# Antibody changes at a BrnT family toxin interface

The target is a BrnT family toxin: MAITYDPPKRGRTLAERGLDFEDAAVVFAGPVFTFEDIRQDYGECRVVTVGFLAGRMTIIIWTPRGQDRHVFSMRKANVREQKRYAPLIR

The starting antibody Fv, with each chain numbered sequentially, is: VH: EVTLKESGPALVKPTQTLTLTCTFSGFSVSNSFVTFGWIRQPPGKALEWLANIFIEDHKIYNPSLKNRLTISKDTSKNQVVLTMTNMDPVDTATYYCARVKSLAQIVWGQGTMVTVSS VL: DIQMTQSPSSLSASVGDRVTITCLASEDIDDSLAWYQQKPGKAPKLLIYAASSLQSGVPSRFSGSGSGTDYTLTISSLQPEDFATYYCQQYWDFVWTFGGGTKVEIK

The predicted pose of the binder on its target:
């Protein structure tokens, strides 16, 4: 499984949030909770994975493209999201 | 076109274990990020969620029933299976299997009526 | 778990009436709310998700509103095919709960 992404968006996310899309692989390899989300209809499947990066609950939005995972977004969970997902990640 | 069909016994005696299967056509249970679940509805009463199975075999059960429920996938038969132990007449209901998109978009099967009586 | 209190349990209305149905959640569910329509002998059909988003193919006379703990389904002008039972459902905590239902009857 490989990580793909839009390179300008990777650069902005790293600069603005301190999160590197390449580190999504670390999140995927640990304890996670994953579900499909269609909150915004872009005409393709949107998958949400909630896990941890360096001890911080991290939310990744991605879509499958062949054998690869194409990452659209990576962000830290806020307090409400931490309460929502914490019991589901194990 | 995706279709869902519930199957199982129409009549179960008290204390027996109920096994229900949901067979999918036009969709593979092994190759999706879609959640599968079961919901029931007693005659004339409200809907009650029973269980969901998420990707990577992550299972969540209705807390009031979790000691009685098991949900699983049978990928060789393209099925989702529910077992419910120690059946009681109060468990008489129509049981629906579901394919859940985006947490909220439940695609329901037609339902199968299960009666629990002596 | 999160309890959903739906009201009224039933109502009578005429074709053309504006109908409102409410759901109260026992805690903030952050718009993670769906509305379903169920006709006798049929499985429920999704009308509204995410509190206010209209499902594809659902007539625009159906609308959802509210936030936090208080949510409303509105039918702006009731049609003959709208006589059914309506349910709200929360999906915030992934231990899903439904409201008790509202039966909408003719007059």
């Amino acid at each position: 499984m490989a990580i793909t992404y839009d390179p300008p968006k990777r650069g902005r996310t790293l600069a603005e949030r301190g999160l590197d899309f390449e580190d999504a692989a670390v999140v995927f390899a640990g304890p996670v909770f994953t579900f499909e989300d269609i909150r915004q209809d872009y005409g393709e499947c949107r998958v949400v994975t909630v896990g941890f990066l360096a001890g911080r609950m991290t939310i990744i939005i991605w879509t499958p493209r062949g054998q690869d995972r194409h990452v659209f977004s990576m962000r830290k969970a806020n307090v409400r999201e931490q309460k929502r997902y914490a019991p589901l990640i194990r | 076109e995706v279709t869902l069909k519930e199957s199982g016994p129409a009549l179960v005696k008290p204390t027996q274990t109920l096994t229900l299967t949901c067979t999918f056509s036009g969709f593979s249970v092994s190759n999706s990020f879609v959640t599968f679940g079961w919901i029931r509805q007693p005659p004339g009463k409200a809907l009650e969620w029973l269980a969901n199975i998420f990707i990577e075999d992550h299972k969540i059960y209705n807390p009031s029933l979790k000691n009685r429920l098991t949900i699983s996938k049978d990928t060789s038969k393209n099925q989702v299976v529910l077992t419910m132990t120690n059946m009681d007449p109060v468990d008489t209901a129509t049981y629906y299997c579901a394919r859940v998109k985006s947490l909220a978009q439940i695609v329901w099967g037609q339902g199968t009526m299960v009666t629990v009586s002596s | 778990d999160i309890q959903m209190t739906q009201s009224p349990s039933s109502l009578s209305a005429s074709v053309g009436d504006r109908v409102t149905i409410t759901c109260l959640a026992s805690e903030d569910i952050d718009d993670s709310l769906a509305w379903y329509q169920q006709k006798p002998g049929k499985a429920p059909k999704l009308l509204i998700y995410a509190a206010s988003s209209l499902q594809s193919g659902v007539p625009s006379r159906f609308s959802g509103s509210g936030s936090g703990t208080d949510y409303t389904l509105t039918i702006s002008s009731l049609q003959p095919e709208d006589f059914a039972t309506y349910y709200c459902q929360q999906y915030w905590d992934f231990v899903w709960t439904f409201g008790g239902g509202t039966k909408v009857e003719i007059k």

All structures and binding outcomes described here are computed, and none is measured.

## CDR-H2 and the light-chain loops

Problem 1. Would one expect H:Phe54Asn in the heavy chain, with L:Asp30Ser in the light chain, to bind less well than the starting design?

Solution. Yes, weaker binding is predicted. In the template, meaning the best design so far, H:Phe54 rests against target Phe33 and Phe35, while L:Asp30 forms a salt bridge with Arg80 (target residues carry no prefix). The mutant cannot be placed reliably, so the loss of aromatic contact and charge pairing is an inference.

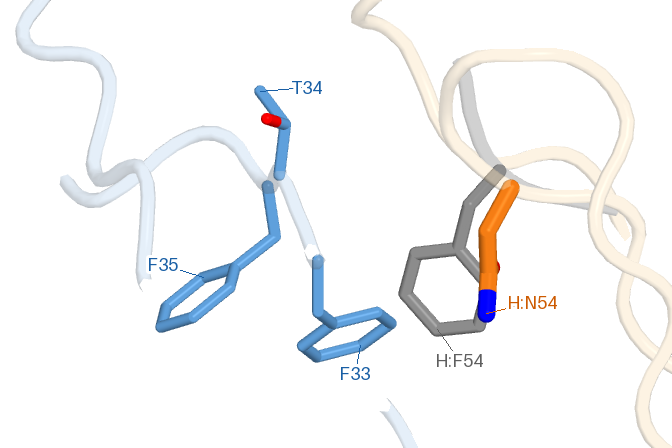
H:Phe54Asn is overlaid on the template's pose near Phe33 and Phe35, with the old side chain gray, the new one orange and the target's residues blue. Here and below, any dashes link polar atoms that lie close in one sampled model; a bond that most other predictions lack is treated as absent in the text.

Problem 2. Could H:Ile55Leu with L:Phe94Tyr weaken the predicted interaction?

Solution. Yes, it likely weakens it greatly. In the template, H:Ile55 touches Thr34, and L:Phe94 sits among Phe33, Arg84, Tyr85 and Leu88. An added hydroxyl may suit that largely nonpolar pocket poorly, but the mutant's pose is uncertain and either change could contribute.

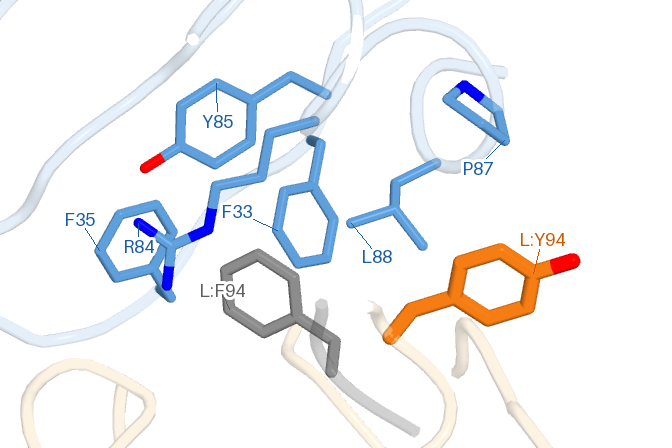
L:Phe94Tyr is shown among target Phe33, Arg84, Tyr85 and Leu88.

Problem 3. Up, down or flat: how does H:Leu103Ile with L:Phe94Thr affect predicted binding?

Solution. Down, by a lot. The template's H:Leu103, in CDR-H3, leans on Phe35. Isoleucine branches closer to the backbone, and threonine is probably too small to fill the space of the L:Phe94 ring. No dependable pose is available to check either idea.

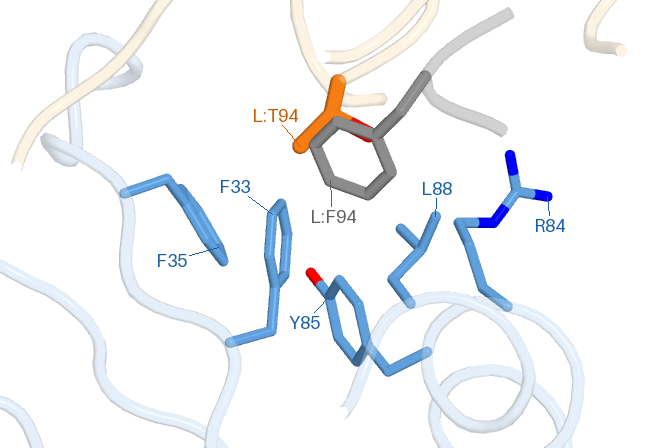
L:Phe94Thr is shown with target Phe33, Arg84, Tyr85 and Leu88.

Problem 4. Does H:His58Arg with L:Phe94Tyr weaken or strengthen the modelled grip?

Solution. It weakens it in the model. H:His58 lies against Phe33 and Leu88 and hydrogen-bonds to the Leu88 backbone. A long, charged arginine may not reproduce that fit, and tyrosine again brings its hydroxyl. The mutant's placement is unresolved, so both explanations are tentative.

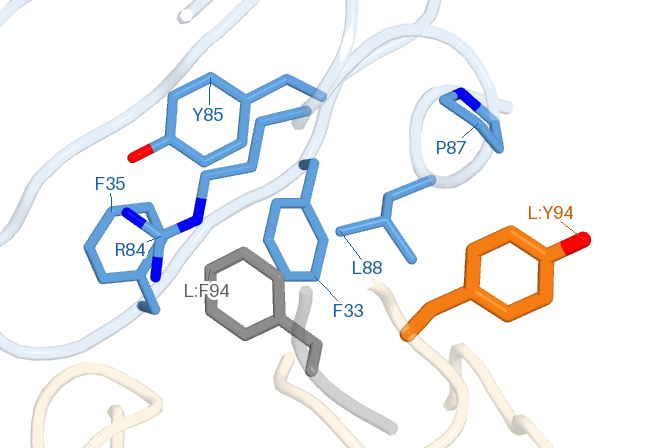
L:Phe94Tyr appears beside target Phe33, Phe35, Tyr85 and Leu88.

Problem 5. Is H:Lys101Arg with L:Asp28Tyr predicted to bind less well than the template?

Solution. No, comparable binding is predicted. L:Tyr28 still touches Arg80 but gives up a salt bridge and a backbone hydrogen bond to it. H:Arg101 forms a salt bridge with Glu36, where lysine has no steady contact. The gain may offset the loss, and the template stays as it is.

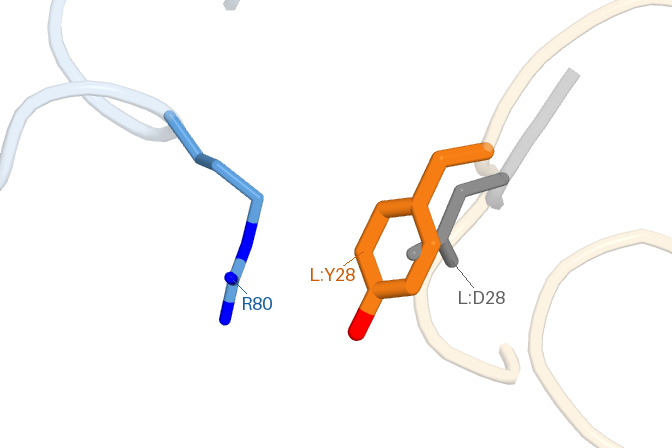
L:Asp28Tyr is shown next to target Arg80.

## CDR-H3 and CDR-H2 along target Phe33 to Ile38

Problem 6. Could H:Phe54Val with H:Ser102Gln weaken the modelled interaction?

Solution. Yes, a large weakening is predicted. The small H:Ser102 hydrogen-bonds to Asp37 and the Ile38 backbone. Glutamine may crowd this close approach, while valine removes the ring facing Phe33 and Phe35. Without a trustworthy pose, the new contacts are unknown.

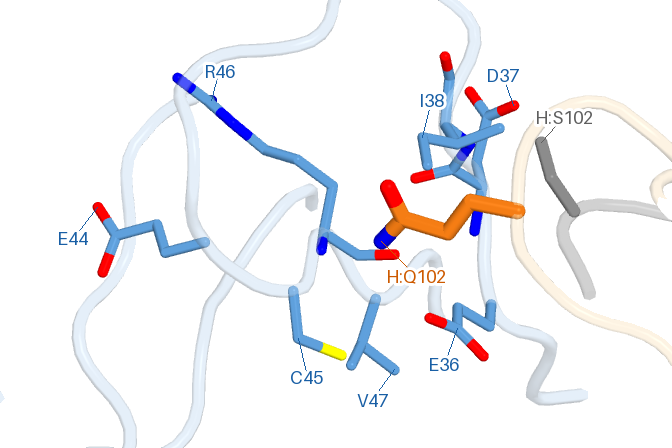
H:Ser102Gln is overlaid on the template's pose near target Glu36, Asp37 and Ile38.

Problem 7. Up, down or flat: where does H:Ser102Met with H:Leu103Tyr take computed binding?

Solution. Down. Both changes add bulk where the template's CDR-H3 meets Phe35, Asp37 and Ile38, and methionine lacks serine's hydrogen-bonding hydroxyl. Crowding is plausible, although the model settles on no clear arrangement.

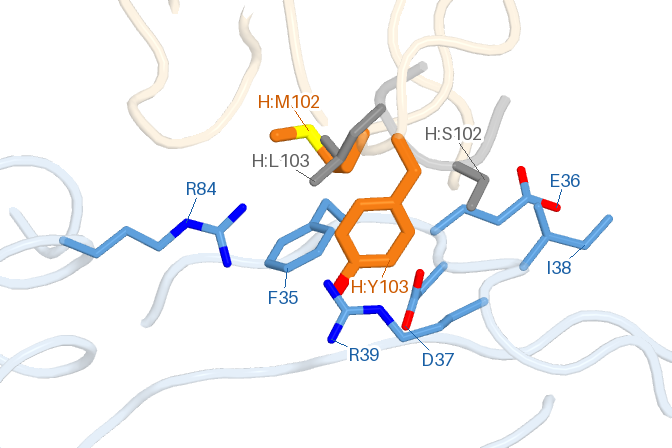
H:Ser102Met and H:Leu103Tyr are overlaid on the template's pose near target Phe35, Asp37 and Ile38.

Problem 8. Does H:Phe54His with L:Ile29Met loosen or tighten the modelled grip on the target?

Solution. It is predicted to loosen it. H:His54 keeps no steady contact with the target, and L:Met29 loses isoleucine's faint touch on Arg80. H:Ser102 also loses its hydrogen bonds and H:Leu103 leaves Phe35, although new contacts form with Glu36 and Ile38. Histidine may be too small and polar for the aromatic patch.

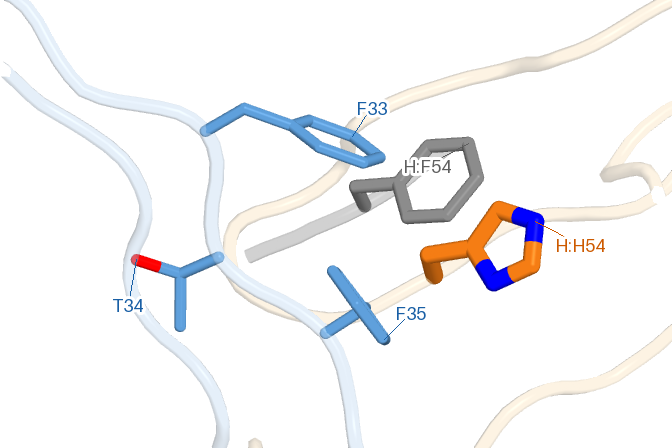
H:Phe54His is shown with target Phe33, Thr34 and Phe35.

Problem 9. Would one expect H:Phe54Tyr with L:Ile29Val to bind less well than the template?

Solution. No, similar binding is expected, and neither change is kept. H:Tyr54 preserves the contacts with Phe33 and Phe35, suggesting that a six-membered aromatic ring suits this site. L:Val29 makes no steady contact. Elsewhere, H:Glu56 pairs with Arg69, and H:His58 trades its packing against Leu88 for a hydrogen bond to Arg90.

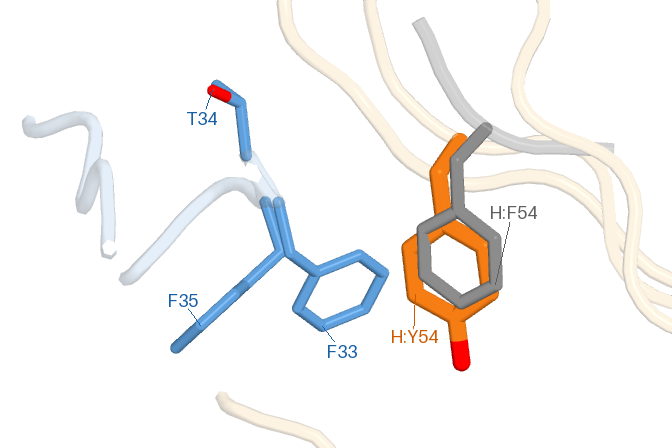
H:Phe54Tyr is shown with target Phe33, Thr34 and Phe35.

## CDR-H1, CDR-H3 and CDR-L3

Problem 10. Could H:Ser30Asp with H:Ser102Gly weaken the predicted interaction?

Solution. Unlikely; it should stay similar, and the template is unchanged. Neither residue at H:30 holds a steady target contact. H:Gly102 gives up serine's hydrogen bonds and only grazes Glu36 and Ile38, while H:Gln105 reaches Ile38. Small size may therefore matter more at H:102 than the hydroxyl does.

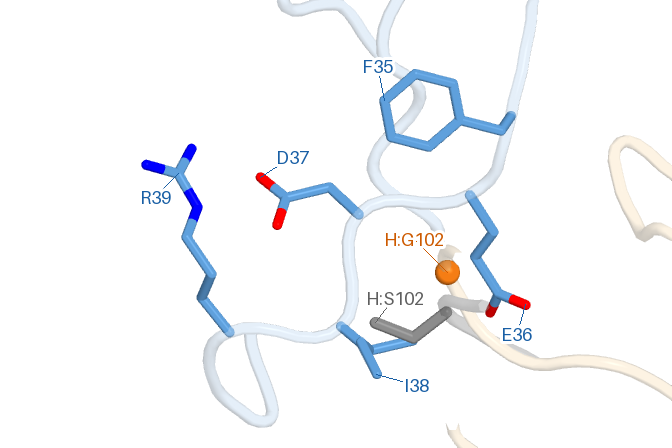
H:Ser102Gly is shown near target Glu36, Asp37 and Ile38.

Problem 11. Up, down or flat: how does H:Val34Leu with H:Ile106His affect predicted binding?

Solution. Up, by a lot, and this mutant becomes the template. H:His106 settles against Ile38, where isoleucine has no steady contact; its flat ring may offer a better surface for that nonpolar side chain. H:Leu34 loses valine's marginal touch on Glu36, so any benefit from it is probably indirect, perhaps through the shape of CDR-H1.

Around them, H:Val29 reaches Cys45, H:Glu56 pairs with Arg69 and H:Lys101 meets Glu36, while some packing against Val47, Leu88 and Arg80 disappears. Neither change can be credited alone.

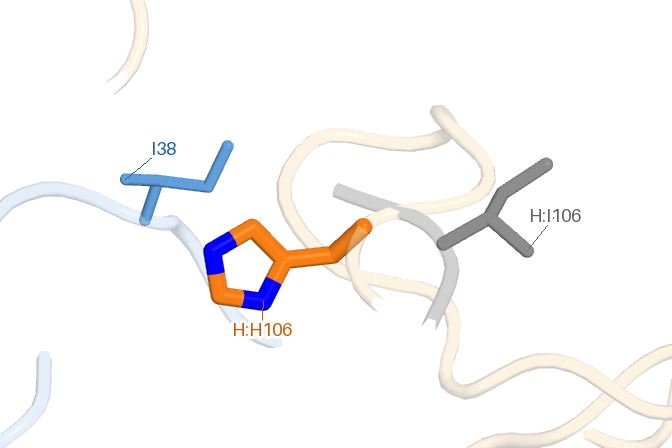
H:Ile106His is shown beside target Ile38.

Problem 12. Does H:His58Ile with L:Phe94Tyr weaken or strengthen the modelled grip?

Solution. It weakens it greatly in the model. H:Ile58 loses histidine's contact with Phe33. L:Tyr94 retains only Leu88, letting go of Phe33, Arg84 and Tyr85. This fits a pocket that disfavors the hydroxyl, though the tyrosine again comes with a second change.

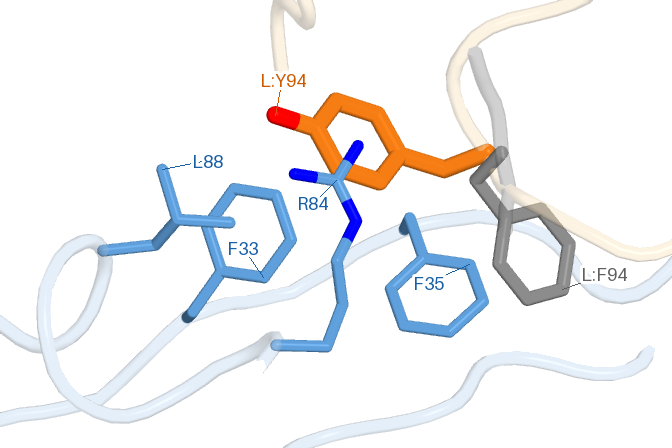
L:Phe94Tyr is shown near target Phe33, Arg84 and Leu88, with the template overlaid on the mutant's pose.

Problem 13. Is L:Asp31Asn with L:Val95Pro predicted to bind less well than the template?

Solution. Yes, weaker binding is predicted. Neither position contacts the target steadily before or after, yet L:Phe94 loses Phe33, Arg84 and Tyr85. Proline restricts the backbone and may displace the adjacent ring. Renewed packing of L:Asp28 against Arg80 apparently does not compensate.

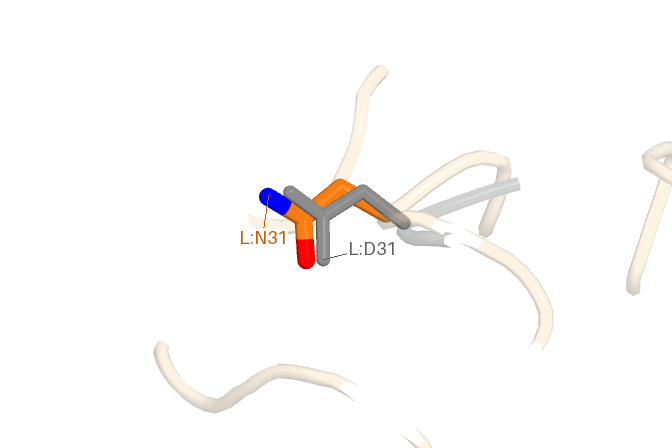
L:Asp31Asn is shown with no target residue near enough to draw.

Problem 14. Could H:His106Phe with L:Ile29Tyr weaken the modelled interaction?

Solution. Yes, it is predicted to weaken it sharply. H:Phe106 loses the Ile38 contact, and L:Tyr29 no longer brushes Arg80. H:Val29 also leaves Cys45, and H:Lys101 loses its packing and salt bridge with Glu36. A ring alone may not suffice at H:106, though the bulky tyrosine could instead be disturbing CDR-L1.

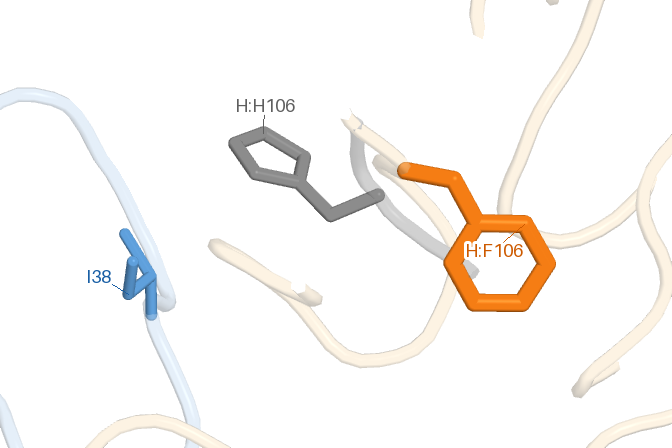
H:His106Phe is shown with target Ile38.

Problem 15. Up, down or flat: where does H:Val29His with H:Thr35Asp take computed binding?

Solution. Up, and both changes join the template. H:His29 keeps the Cys45 contact and adds a hydrogen bond to Glu36, which valine's side chain cannot make. Where threonine has no steady contact, H:Asp35 touches Phe35 and hydrogen-bonds to the Glu36 backbone. H:Ile55 also gains Phe35 and Glu36, and H:His58 regains Leu88. Together, these gains seem to outweigh placing a negative charge close to Glu36.

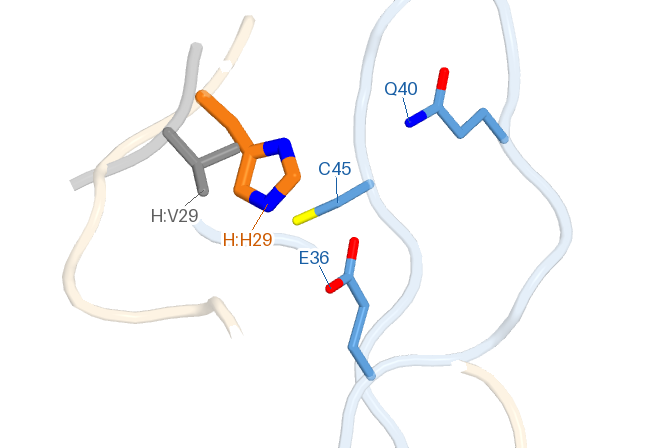
H:Val29His is shown with target Glu36, Gln40 and Cys45.

Problem 16. Does H:His29Ala with H:Leu103Pro loosen or tighten the modelled grip on the target?

Solution. It is predicted to loosen it greatly. Alanine loses both Glu36 and Cys45. H:Pro103 lies against Ile38 and Arg39 instead of Phe33 and Phe35, and H:Ser102 loses its backbone-to-backbone hydrogen bond with Glu36. Proline may bend CDR-H3 away from the target strand, but its effect cannot be separated from alanine's.

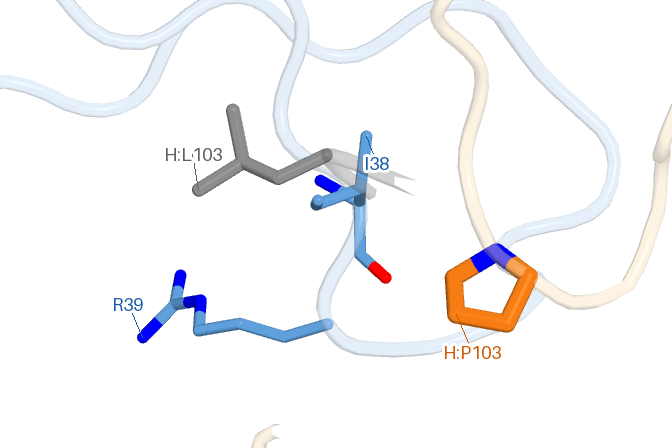
H:Leu103Pro is shown near target Ile38 and Arg39, with the template overlaid on the mutant's pose.

## The whole interface

The best design is mutant 15, which carries H:Val29His, H:Val34Leu, H:Thr35Asp and H:Ile106His. It has a confidently modelled interface and is predicted to bind far better than the starting design.

Its sequence is: VH: EVTLKESGPALVKPTQTLTLTCTFSGFSHSNSFLDFGWIRQPPGKALEWLANIFIEDHKIYNPSLKNRLTISKDTSKNQVVLTMTNMDPVDTATYYCARVKSLAQHVWGQGTMVTVSS VL: DIQMTQSPSSLSASVGDRVTITCLASEDIDDSLAWYQQKPGKAPKLLIYAASSLQSGVPSRFSGSGSGTDYTLTISSLQPEDFATYYCQQYWDFVWTFGGGTKVEIK

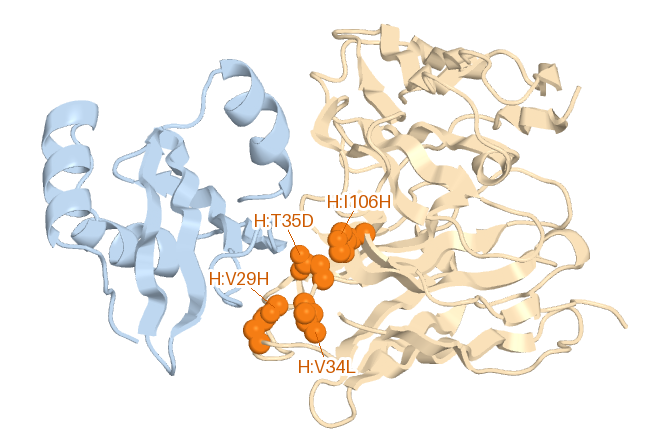
The final complex shows the target in pale blue, the binder in pale orange and the side chains that differ from the start as orange spheres.

The predictions favor nonpolar cover over target Phe33, Phe35 and the nearby helix: phenylalanine at L:94, phenylalanine or tyrosine at H:54, and leucine at H:103, flanked by H:Ile55 and H:His58. Along Glu36 to Ile38, they favor a small residue at H:102, the pair H:Leu34 and H:His106, and the hydrogen-bonding pair H:His29 and H:Asp35. Salt bridges complete the modelled interface, linking L:Asp28 and L:Asp30 to Arg80, H:Glu56 to Arg69, and H:Arg99 to Glu36.

They disfavor tyrosine or threonine at L:94, smaller side chains at H:54, long ones at H:102, phenylalanine at H:106, and proline at H:103 or L:95. Because every mutant combines two changes, each single-position preference remains an inference.